# Mutating a nanobody against a Pseudomonas response regulator

The target was a response regulator from a Pseudomonas two-component system, possibly a single domain of it.

Target sequence: MIASWESVGRIDGNVVIVEDDPTLLRITQYIVEELGAKTVTFETADQALEYLVQSSLHCCIVIADYGVPGQINGMDLVRIVREKWPSVKTLLMSGYPLLPETVPYPTVYLPKPWTVDQLLFSISRLLRPGTPDQKL

Starting nanobody, numbered sequentially along the chain: QVQLVESGGGLVRPGGSLRLSCAASGSGFDVLLFGWYRQAPGKQRELVARILDEGSINYADSVKGRFTISRDNAKNAVYLQMNSLKPEDTAVYYCNALALAGGLYSYWGQGTQVTVSS

A model of the two together, with the target as the first chain:
């Protein structure tokens, strides 16, 4: 086990989750809520962006799947978030291989499929300032 | 508030080129993203290309290598250079802008017809 629940730390704030697979959404929700987060979920990045424009001060993390429907995809969302709200941490998930240079620093990239331990480790990297470049 | 005006459409033979332009007019807004969409008769509107204010670009697979999107942030304008045009590119092309103006808003142009006729 790469990380325990205790070693990840508590999430204080809202976590935005953008995922159109209902099973993966529920698993992701469960894991981040066990770390103390409140979650706000969307099946499109467009809806998530609309929420963030109005409510980013309460959001600490955006977890986005790359391949979601809408005008923007998950990578677009992450790039906008990094630019407009740099205090909001970003985690990008993808079933497609991404070139490392296309993922905006310091976004954590988590390829699919992932295990619970891999997600927990990715979240721990988000919560610890100054550890952006570790590959999983 | 924000108005989008497209230009540059027309009739062209296969293999030809066209350049579409779209300018956003108004004040008090920041355009996060410009997009070009197209809609052929009886089909759903589909993304052709989009460009973020920081310069990131995406193309539909069907136009990669033939179309080039660019933007001029000072003019609030977006352009679509369309080369090696094919009959299947025939559609009404719409300019789209996703903008911050006290909230998040999506604006659409009236559309410009592109016809590629063999």
């Amino acid at each position: 086990m790469i990380a325990s629940w205790e070693s990840v730390g508590r999430i204080d704030g809202n976590v935005v989750i953008v995922e159109d697979d209902p099973t993966l959404l529920r698993i992701t929700q469960y894991i981040v809520e066990e770390l103390g987060a409140k979650t706000v979920t969307f099946e499109t990045a467009d809806q998530a962006l609309e929420y963030l424009v109005q409510s980013s001060l309460h959001c600490c993390i955006v977890i986005a799947d790359y391949g979601v429907p809408g005008q923007i995809n998950g990578m677009d969302l992450v790039r906008i978030v990094r630019e407009k709200w740099p205090s909001v941490k970003t985690l990008l998930m993808s079933g497609y291989p991404l070139l490392p240079e296309t993922v905006p620093y310091p976004t954590v990239y988590l390829p699919k499929p992932w295990t619970v331990d891999q997600l927990l480790f990715s979240i721990s990297r988000l919560l610890r300032p100054g550890t952006p470049d570790q590959k999983l | 508030q924000v108005q989008l005006v497209e230009s540059g459409g027309g009739l062209v033979r296969p293999g030809g080129s066209l350049r579409l332009s779209c300018a956003a007019s108004g004040s008090g807004f920041d355009v996060l993203l410009f997009g070009w969409y197209r809609q052929a008769p009886g089909k759903q509107r589909e993304l052709v290309a989009r460009i973020l204010d920081e310069g990131s670009i995406n193309y539909a697979d069907s136009v990669k290598g033939r179309f080039t999107i660019s933007r001029d942030n000072a003019k609030n304008a977006v352009y679509l250079q369309m080369n090696s045009l094919k009959p299947e590119d025939t559609a009404v092309y719409y300019c789209n802008a996703l903008a911050l103006a006290g909230g998040l808003y999506s604006y659409w142009g009236q559309g410009t017809q592109v016809t590629v006729s063999s």

All structures and binding effects described here were computed, not measured.

## 1. Ser56Arg

Once Ser56Arg was made in CDR2, the predicted interaction with the target was undermined relative to the starting nanobody, which served as the current lead. Neither molecule docked convincingly, so no contact could explain the cost of the long, positive side chain.

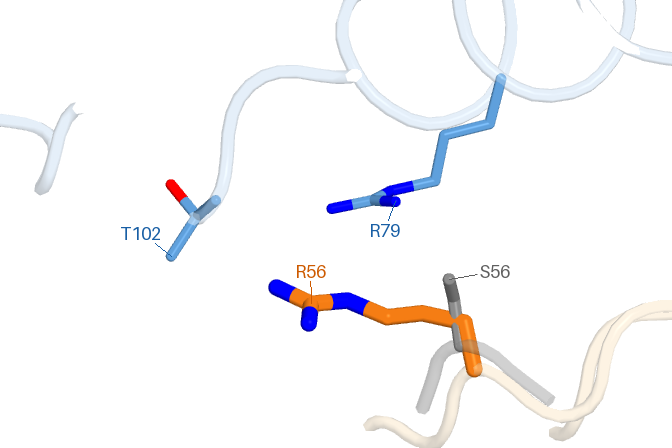
Ser56Arg near target Arg79 and Thr102, with the old side chain in gray, the new one in orange and target residues in blue. Throughout, dashed lines are the polar contacts of just the one model drawn; some don't hold up in repeat predictions, and the text doesn't count them.

## 2. Gly103Arg

The predicted binding outcome for Gly103Arg in CDR3, compared with the current lead, was a loss. Replacing glycine adds bulk and restricts a loop's backbone, but without a reliable pose the cause remained unknown.

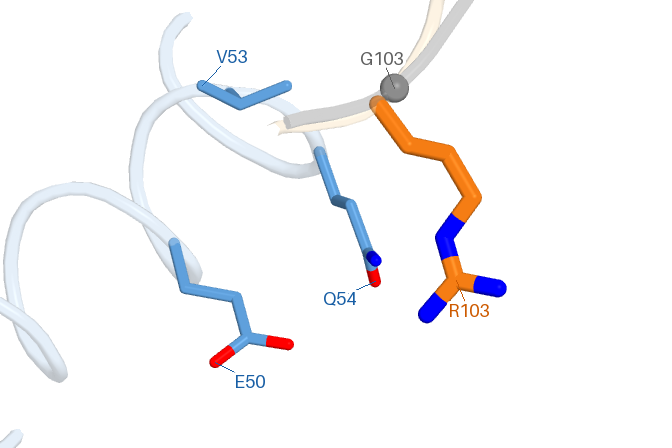
Gly103Arg with target Glu50, Val53 and Gln54.

## 3. Leu33Phe and Asn96Leu

The mutant combining Leu33Phe in CDR1 with Asn96Leu in CDR3 was predicted to be affinity-lowering. An added aromatic ring and a polar-to-hydrophobic swap left the binding site unsettled, and their effects could not be separated.

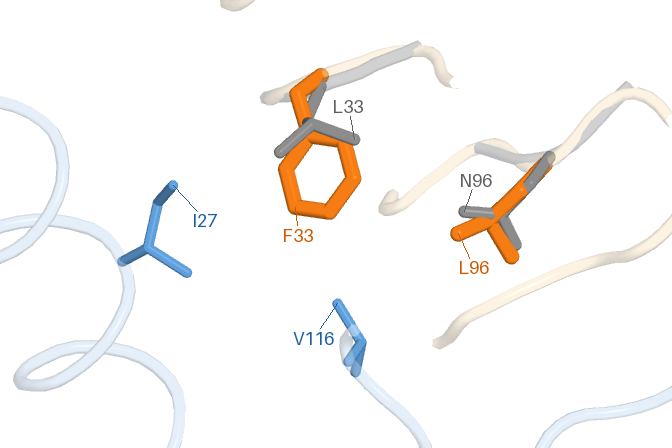
Leu33Phe and Asn96Leu with target Ile27 and Val116, the old binder laid onto the new pose.

## 4. Ser56Asp

With Ser56Asp in place, the modelled interaction was weakened. Neither a negative nor a positive charge at this CDR2 position had given the starting nanobody a dependable pose.

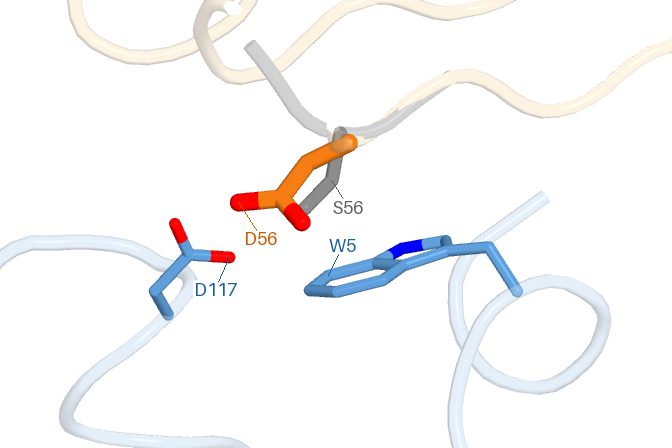
Ser56Asp with target Trp5 and Asp117, the old binder laid onto the new pose.

## 5. Phe34Met and Ser106Met

Phe34Met in CDR1 and Ser106Met in CDR3 together brought a predicted loss against the current lead. Flexible methionines replaced a ring and a small hydroxyl side chain, but the complex stayed too uncertain to interpret.

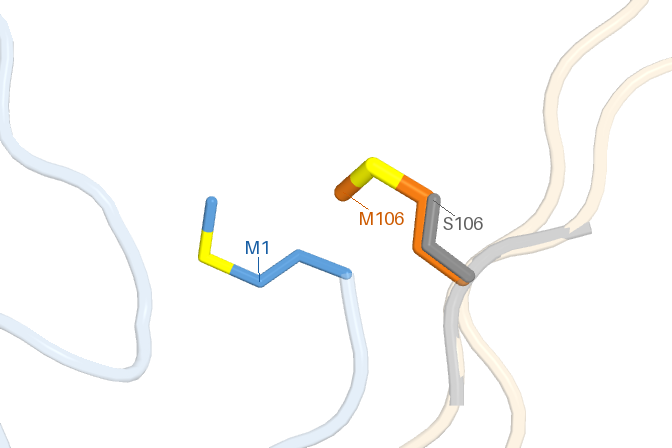
Ser106Met with target Met1, the old binder laid onto the new pose.

## 6. Leu32Pro and Asn58Lys

The mutant carrying Leu32Pro in CDR1 and Asn58Lys in CDR2 was computed to lower affinity. One mutation constrained the backbone and the other added positive charge, yet no credible interface emerged to show which mattered.

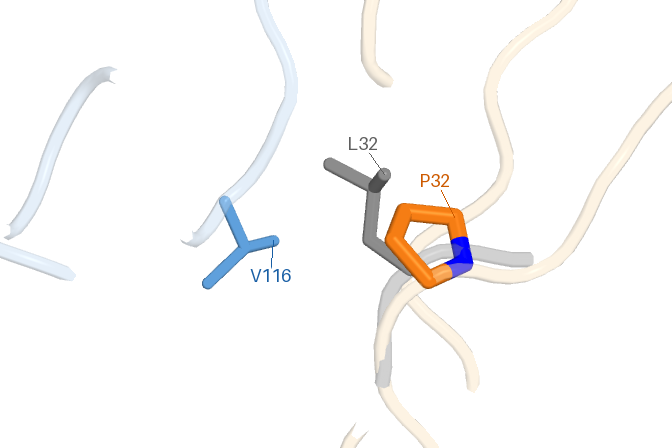
Leu32Pro with target Val116, the old binder laid onto the new pose.

## 7. Leu52Thr

Once Leu52Thr was introduced, the predicted interaction was poorer. Threonine offered CDR2 less hydrophobic surface, although the placement of both molecules was too doubtful to link this to a contact.

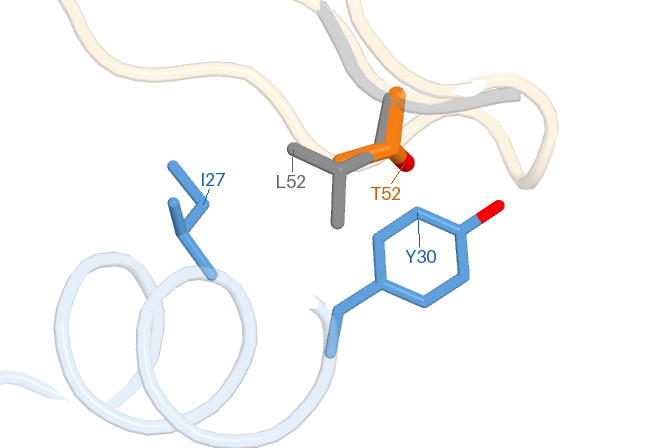
Leu52Thr with target Ile27 and Tyr30, the old binder laid onto the new pose.

## 8. Arg50Tyr

The predicted outcome for Arg50Tyr was a large gain, and this mutant became the current lead. Where the arginine version had found no stable placement, Tyr50 in CDR2 lay against Asp76, on a target helix, and hydrogen-bonded to it. Tyrosine combines a flat packing surface with a hydroxyl suited to a carboxylate, which may have helped anchor the loop.

The nanobody now had a defined interface, in which its Asp30 and Asp53 both formed salt bridges with target Lys84.

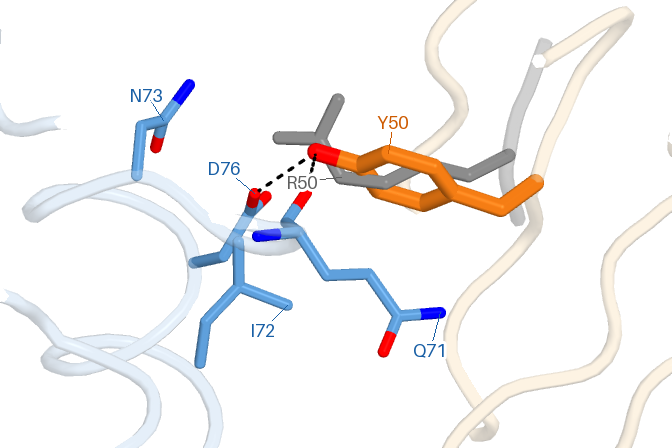
Arg50Tyr with target Gln71, Ile72, Asn73 and Asp76.

## 9. Asp53Gln

The Asp53Gln mutant was predicted to have lower affinity than the current lead. In CDR2, the salt bridge from Asp53 to target Lys84 disappeared, and the nanobody adopted a different pose in which neutral Gln53 hydrogen-bonded to target Gln71. The charge pair may have helped hold the Tyr50 nanobody in position.

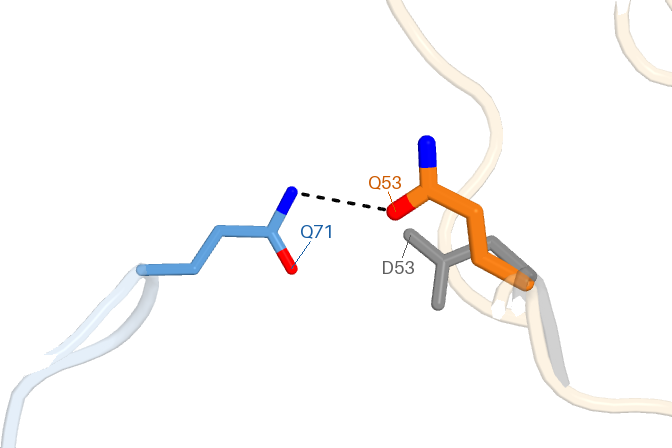
Asp53Gln with target Gln71, the old binder laid onto the new pose.

## 10. Leu32Pro

When Leu32Pro was made alone in the current lead, the modelled interaction was severely undermined. Leu32 had rested against target Lys84, whose long hydrocarbon stem can accommodate a nonpolar neighbour. The mutant no longer docked reliably, perhaps because proline both shortened that reach and distorted CDR1.

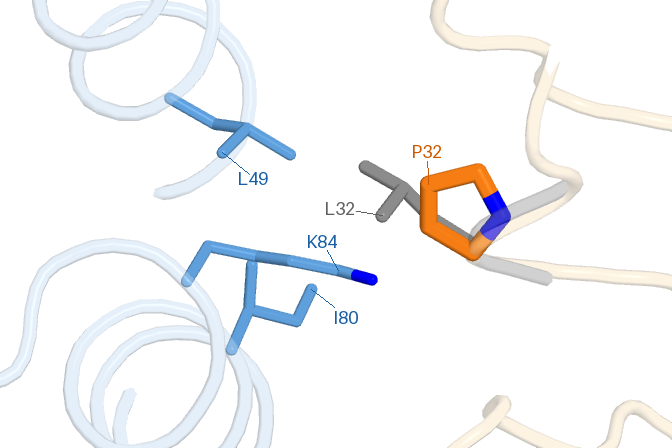
Leu32Pro with target Leu49, Ile80 and Lys84, the mutant laid onto the earlier design's pose.

## 11. Ser56Phe

For Ser56Phe, the predicted binding outcome was a wash, and the current lead was kept. Ser56 had touched and hydrogen-bonded to target Arg79. The phenyl ring gave up that bond but spread across target Met75, Arg79 and Pro104.

Elsewhere, nanobody Asp53 switched its salt bridge from target Lys84 to Arg79. The nanobody also lost the hydrogen bond from its Tyr37 to target Gln71 and the packing of its Leu104 on target Val53. These losses plausibly offset the broader contact.

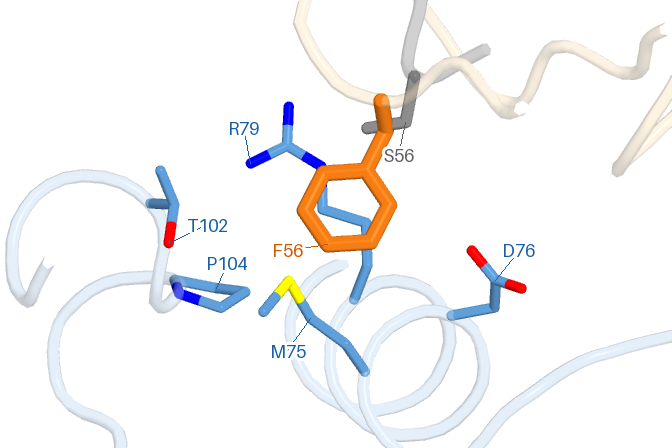
Ser56Phe with target Met75, Asp76, Arg79, Thr102 and Pro104.

## 12. Asp30Leu and Asp53Gly

The mutant with Asp30Leu in CDR1 and Asp53Gly in CDR2 was predicted to be strongly affinity-lowering. Both salt bridges to target Lys84 were removed, and no trustworthy pose remained. Neither new residue had a polar side chain to offer the lysine, a likely reason, though the blame could not be divided.

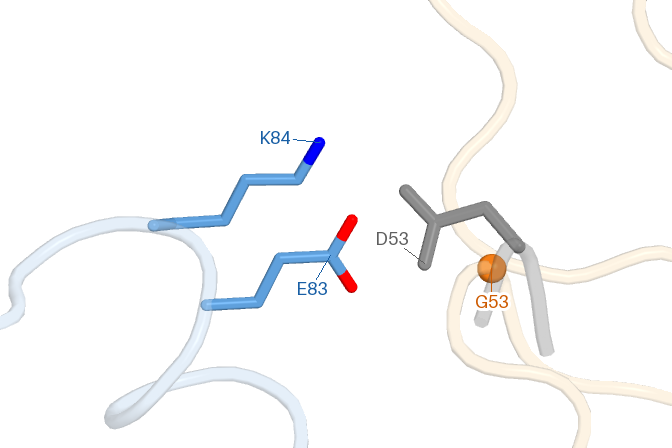
Asp53Gly with target Glu83 and Lys84, the mutant laid onto the earlier design's pose.

## 13. Leu52Ala

Once Leu52Ala was made, the predicted interaction weakened sharply. Leu52 had packed against Asp76 and Ile80, one turn apart on the target helix, whereas the alanine mutant lacked a convincing pose. A methyl group was probably too small to cover this surface, in keeping with the earlier setback for threonine.

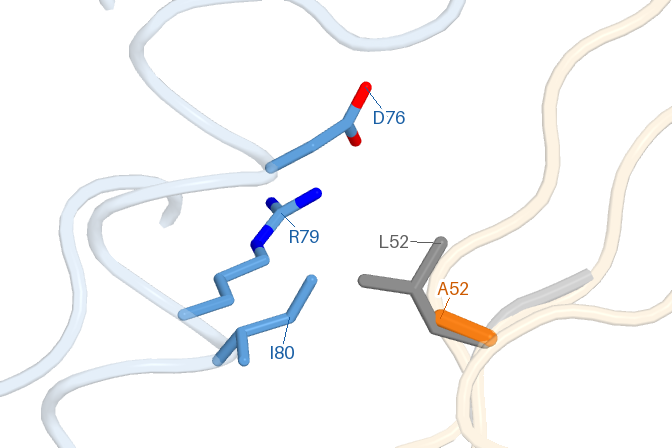
Leu52Ala with target Asp76, Arg79 and Ile80, the mutant laid onto the earlier design's pose.

## 14. Tyr50Lys and Asp53Gln

Tyr50Lys with Asp53Gln gave a predicted gain over the current lead, and both mutations were carried forward. Lys50 replaced the tyrosine's packing and hydrogen bond on target Asp76 with a salt bridge, and also hydrogen-bonded to the backbone of Gln71 in a target loop. Gln53 kept hold of target Lys84 through a hydrogen bond in place of the salt bridge. Nanobody Tyr37 lost its bond to target Gln71.

Because Asp53Gln alone had been unfavorable, Lys50 may have secured the pose enough to accommodate it, but the lysine was never tested separately. Positive charge alone was an unlikely explanation, since the original Arg50 had given no defined complex.

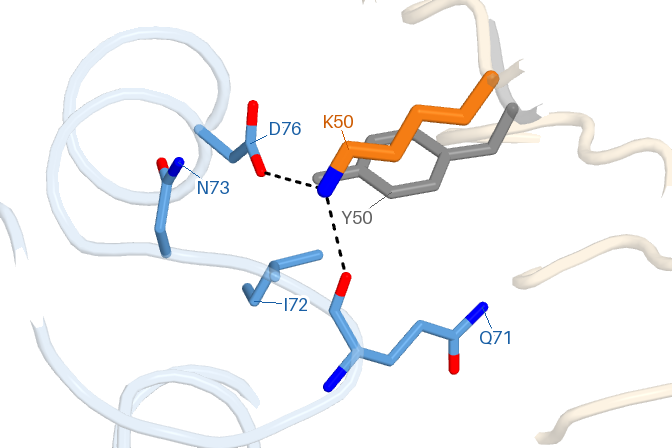
Tyr50Lys with target Gln71, Ile72, Asn73 and Asp76.

## 15. Ser56Phe

In this background, Ser56Phe was predicted to be affinity-enhancing, and the mutant became the current lead. The serine's hydrogen bond to target Arg79 again gave way to ring packing on target Met75 and Arg79, both good partners for an aromatic face. Nanobody Leu52 also gained contact with target Ile80.

This time no other contacts were lost. With Lys50 and Gln53 present, the interface apparently accepted the ring without the rearrangement seen in mutant 11.

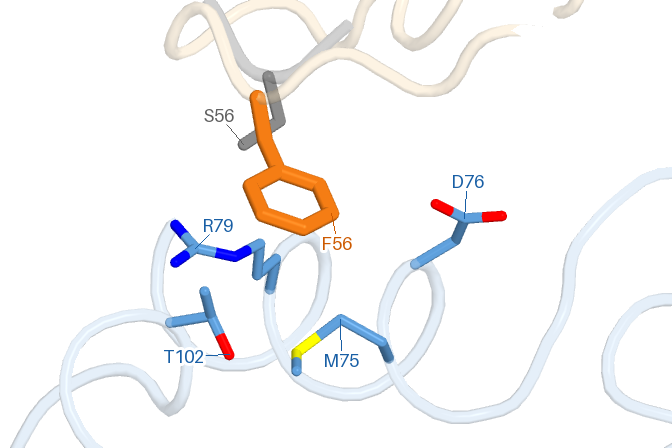
Ser56Phe with target Met75, Asp76, Arg79 and Thr102.

## 16. Asn58Asp

With Asn58Asp, the predicted interaction stayed about as it was in the current lead, which was retained. In CDR2, Asn58 had only grazed target Asp76, and Asp58 merely brushed target Asn73. Nanobody Leu52 lost its packing on target Ile80, with little apparent cost. Position 58 seemed too peripheral for the added charge to matter.

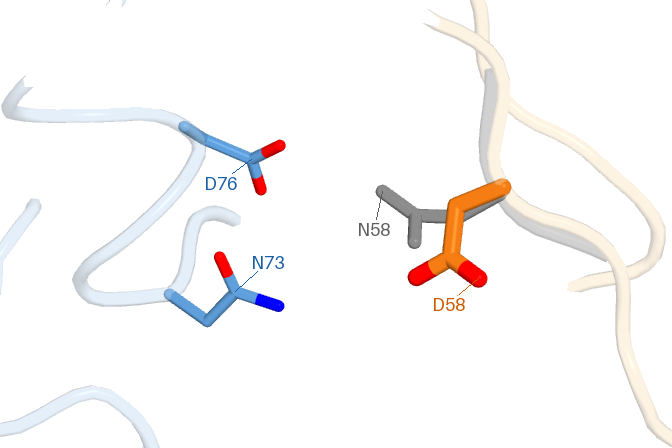
Asn58Asp with target Asn73 and Asp76.

## The best design and what the target favors

Mutant 15 was the best overall, carrying Arg50Lys, Asp53Gln and Ser56Phe relative to the start. It had a confidently modelled interface and was predicted to bind far better than the starting nanobody.

Final sequence: QVQLVESGGGLVRPGGSLRLSCAASGSGFDVLLFGWYRQAPGKQRELVAKILQEGFINYADSVKGRFTISRDNAKNAVYLQMNSLKPEDTAVYYCNALALAGGLYSYWGQGTQVTVSS

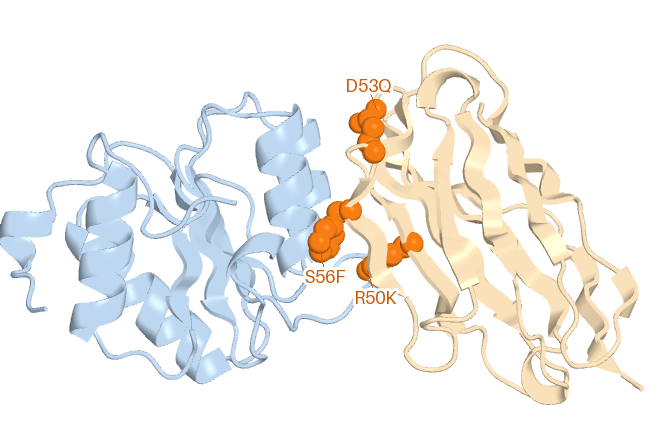
The final complex, with the target in pale blue, the binder in pale orange and side chains that differ from the start as orange spheres.

The predictions favored a CDR2 fitted to the helical target surface from Met75 to Lys84. Nanobody position 50 needed a partner for target Asp76: tyrosine served, and lysine, which also reached the target's Gln71 backbone, did better when paired with Gln53. Position 52 favored a leucine-sized hydrophobe against target Arg79 and Ile80. An aromatic ring at 56 covered target Met75 and Arg79, but helped only alongside Lys50 and Gln53.

Around target Lys84, the models favored the nanobody's acidic Asp30, nonpolar Leu32 and a polar side chain at 53. Other nanobody contacts, not probed by mutation in this pose, were a salt bridge from Glu54 to target Arg79, a hydrogen bond from Asn96 to target Gln71, and CDR3 packing of Leu100 on target Val53 and Leu104 on target Leu49 and Glu50.

The predictions argued against proline at nanobody position 32, a smaller residue at 52, removing both polar partners of target Lys84, and pairing Gln53 with Tyr50.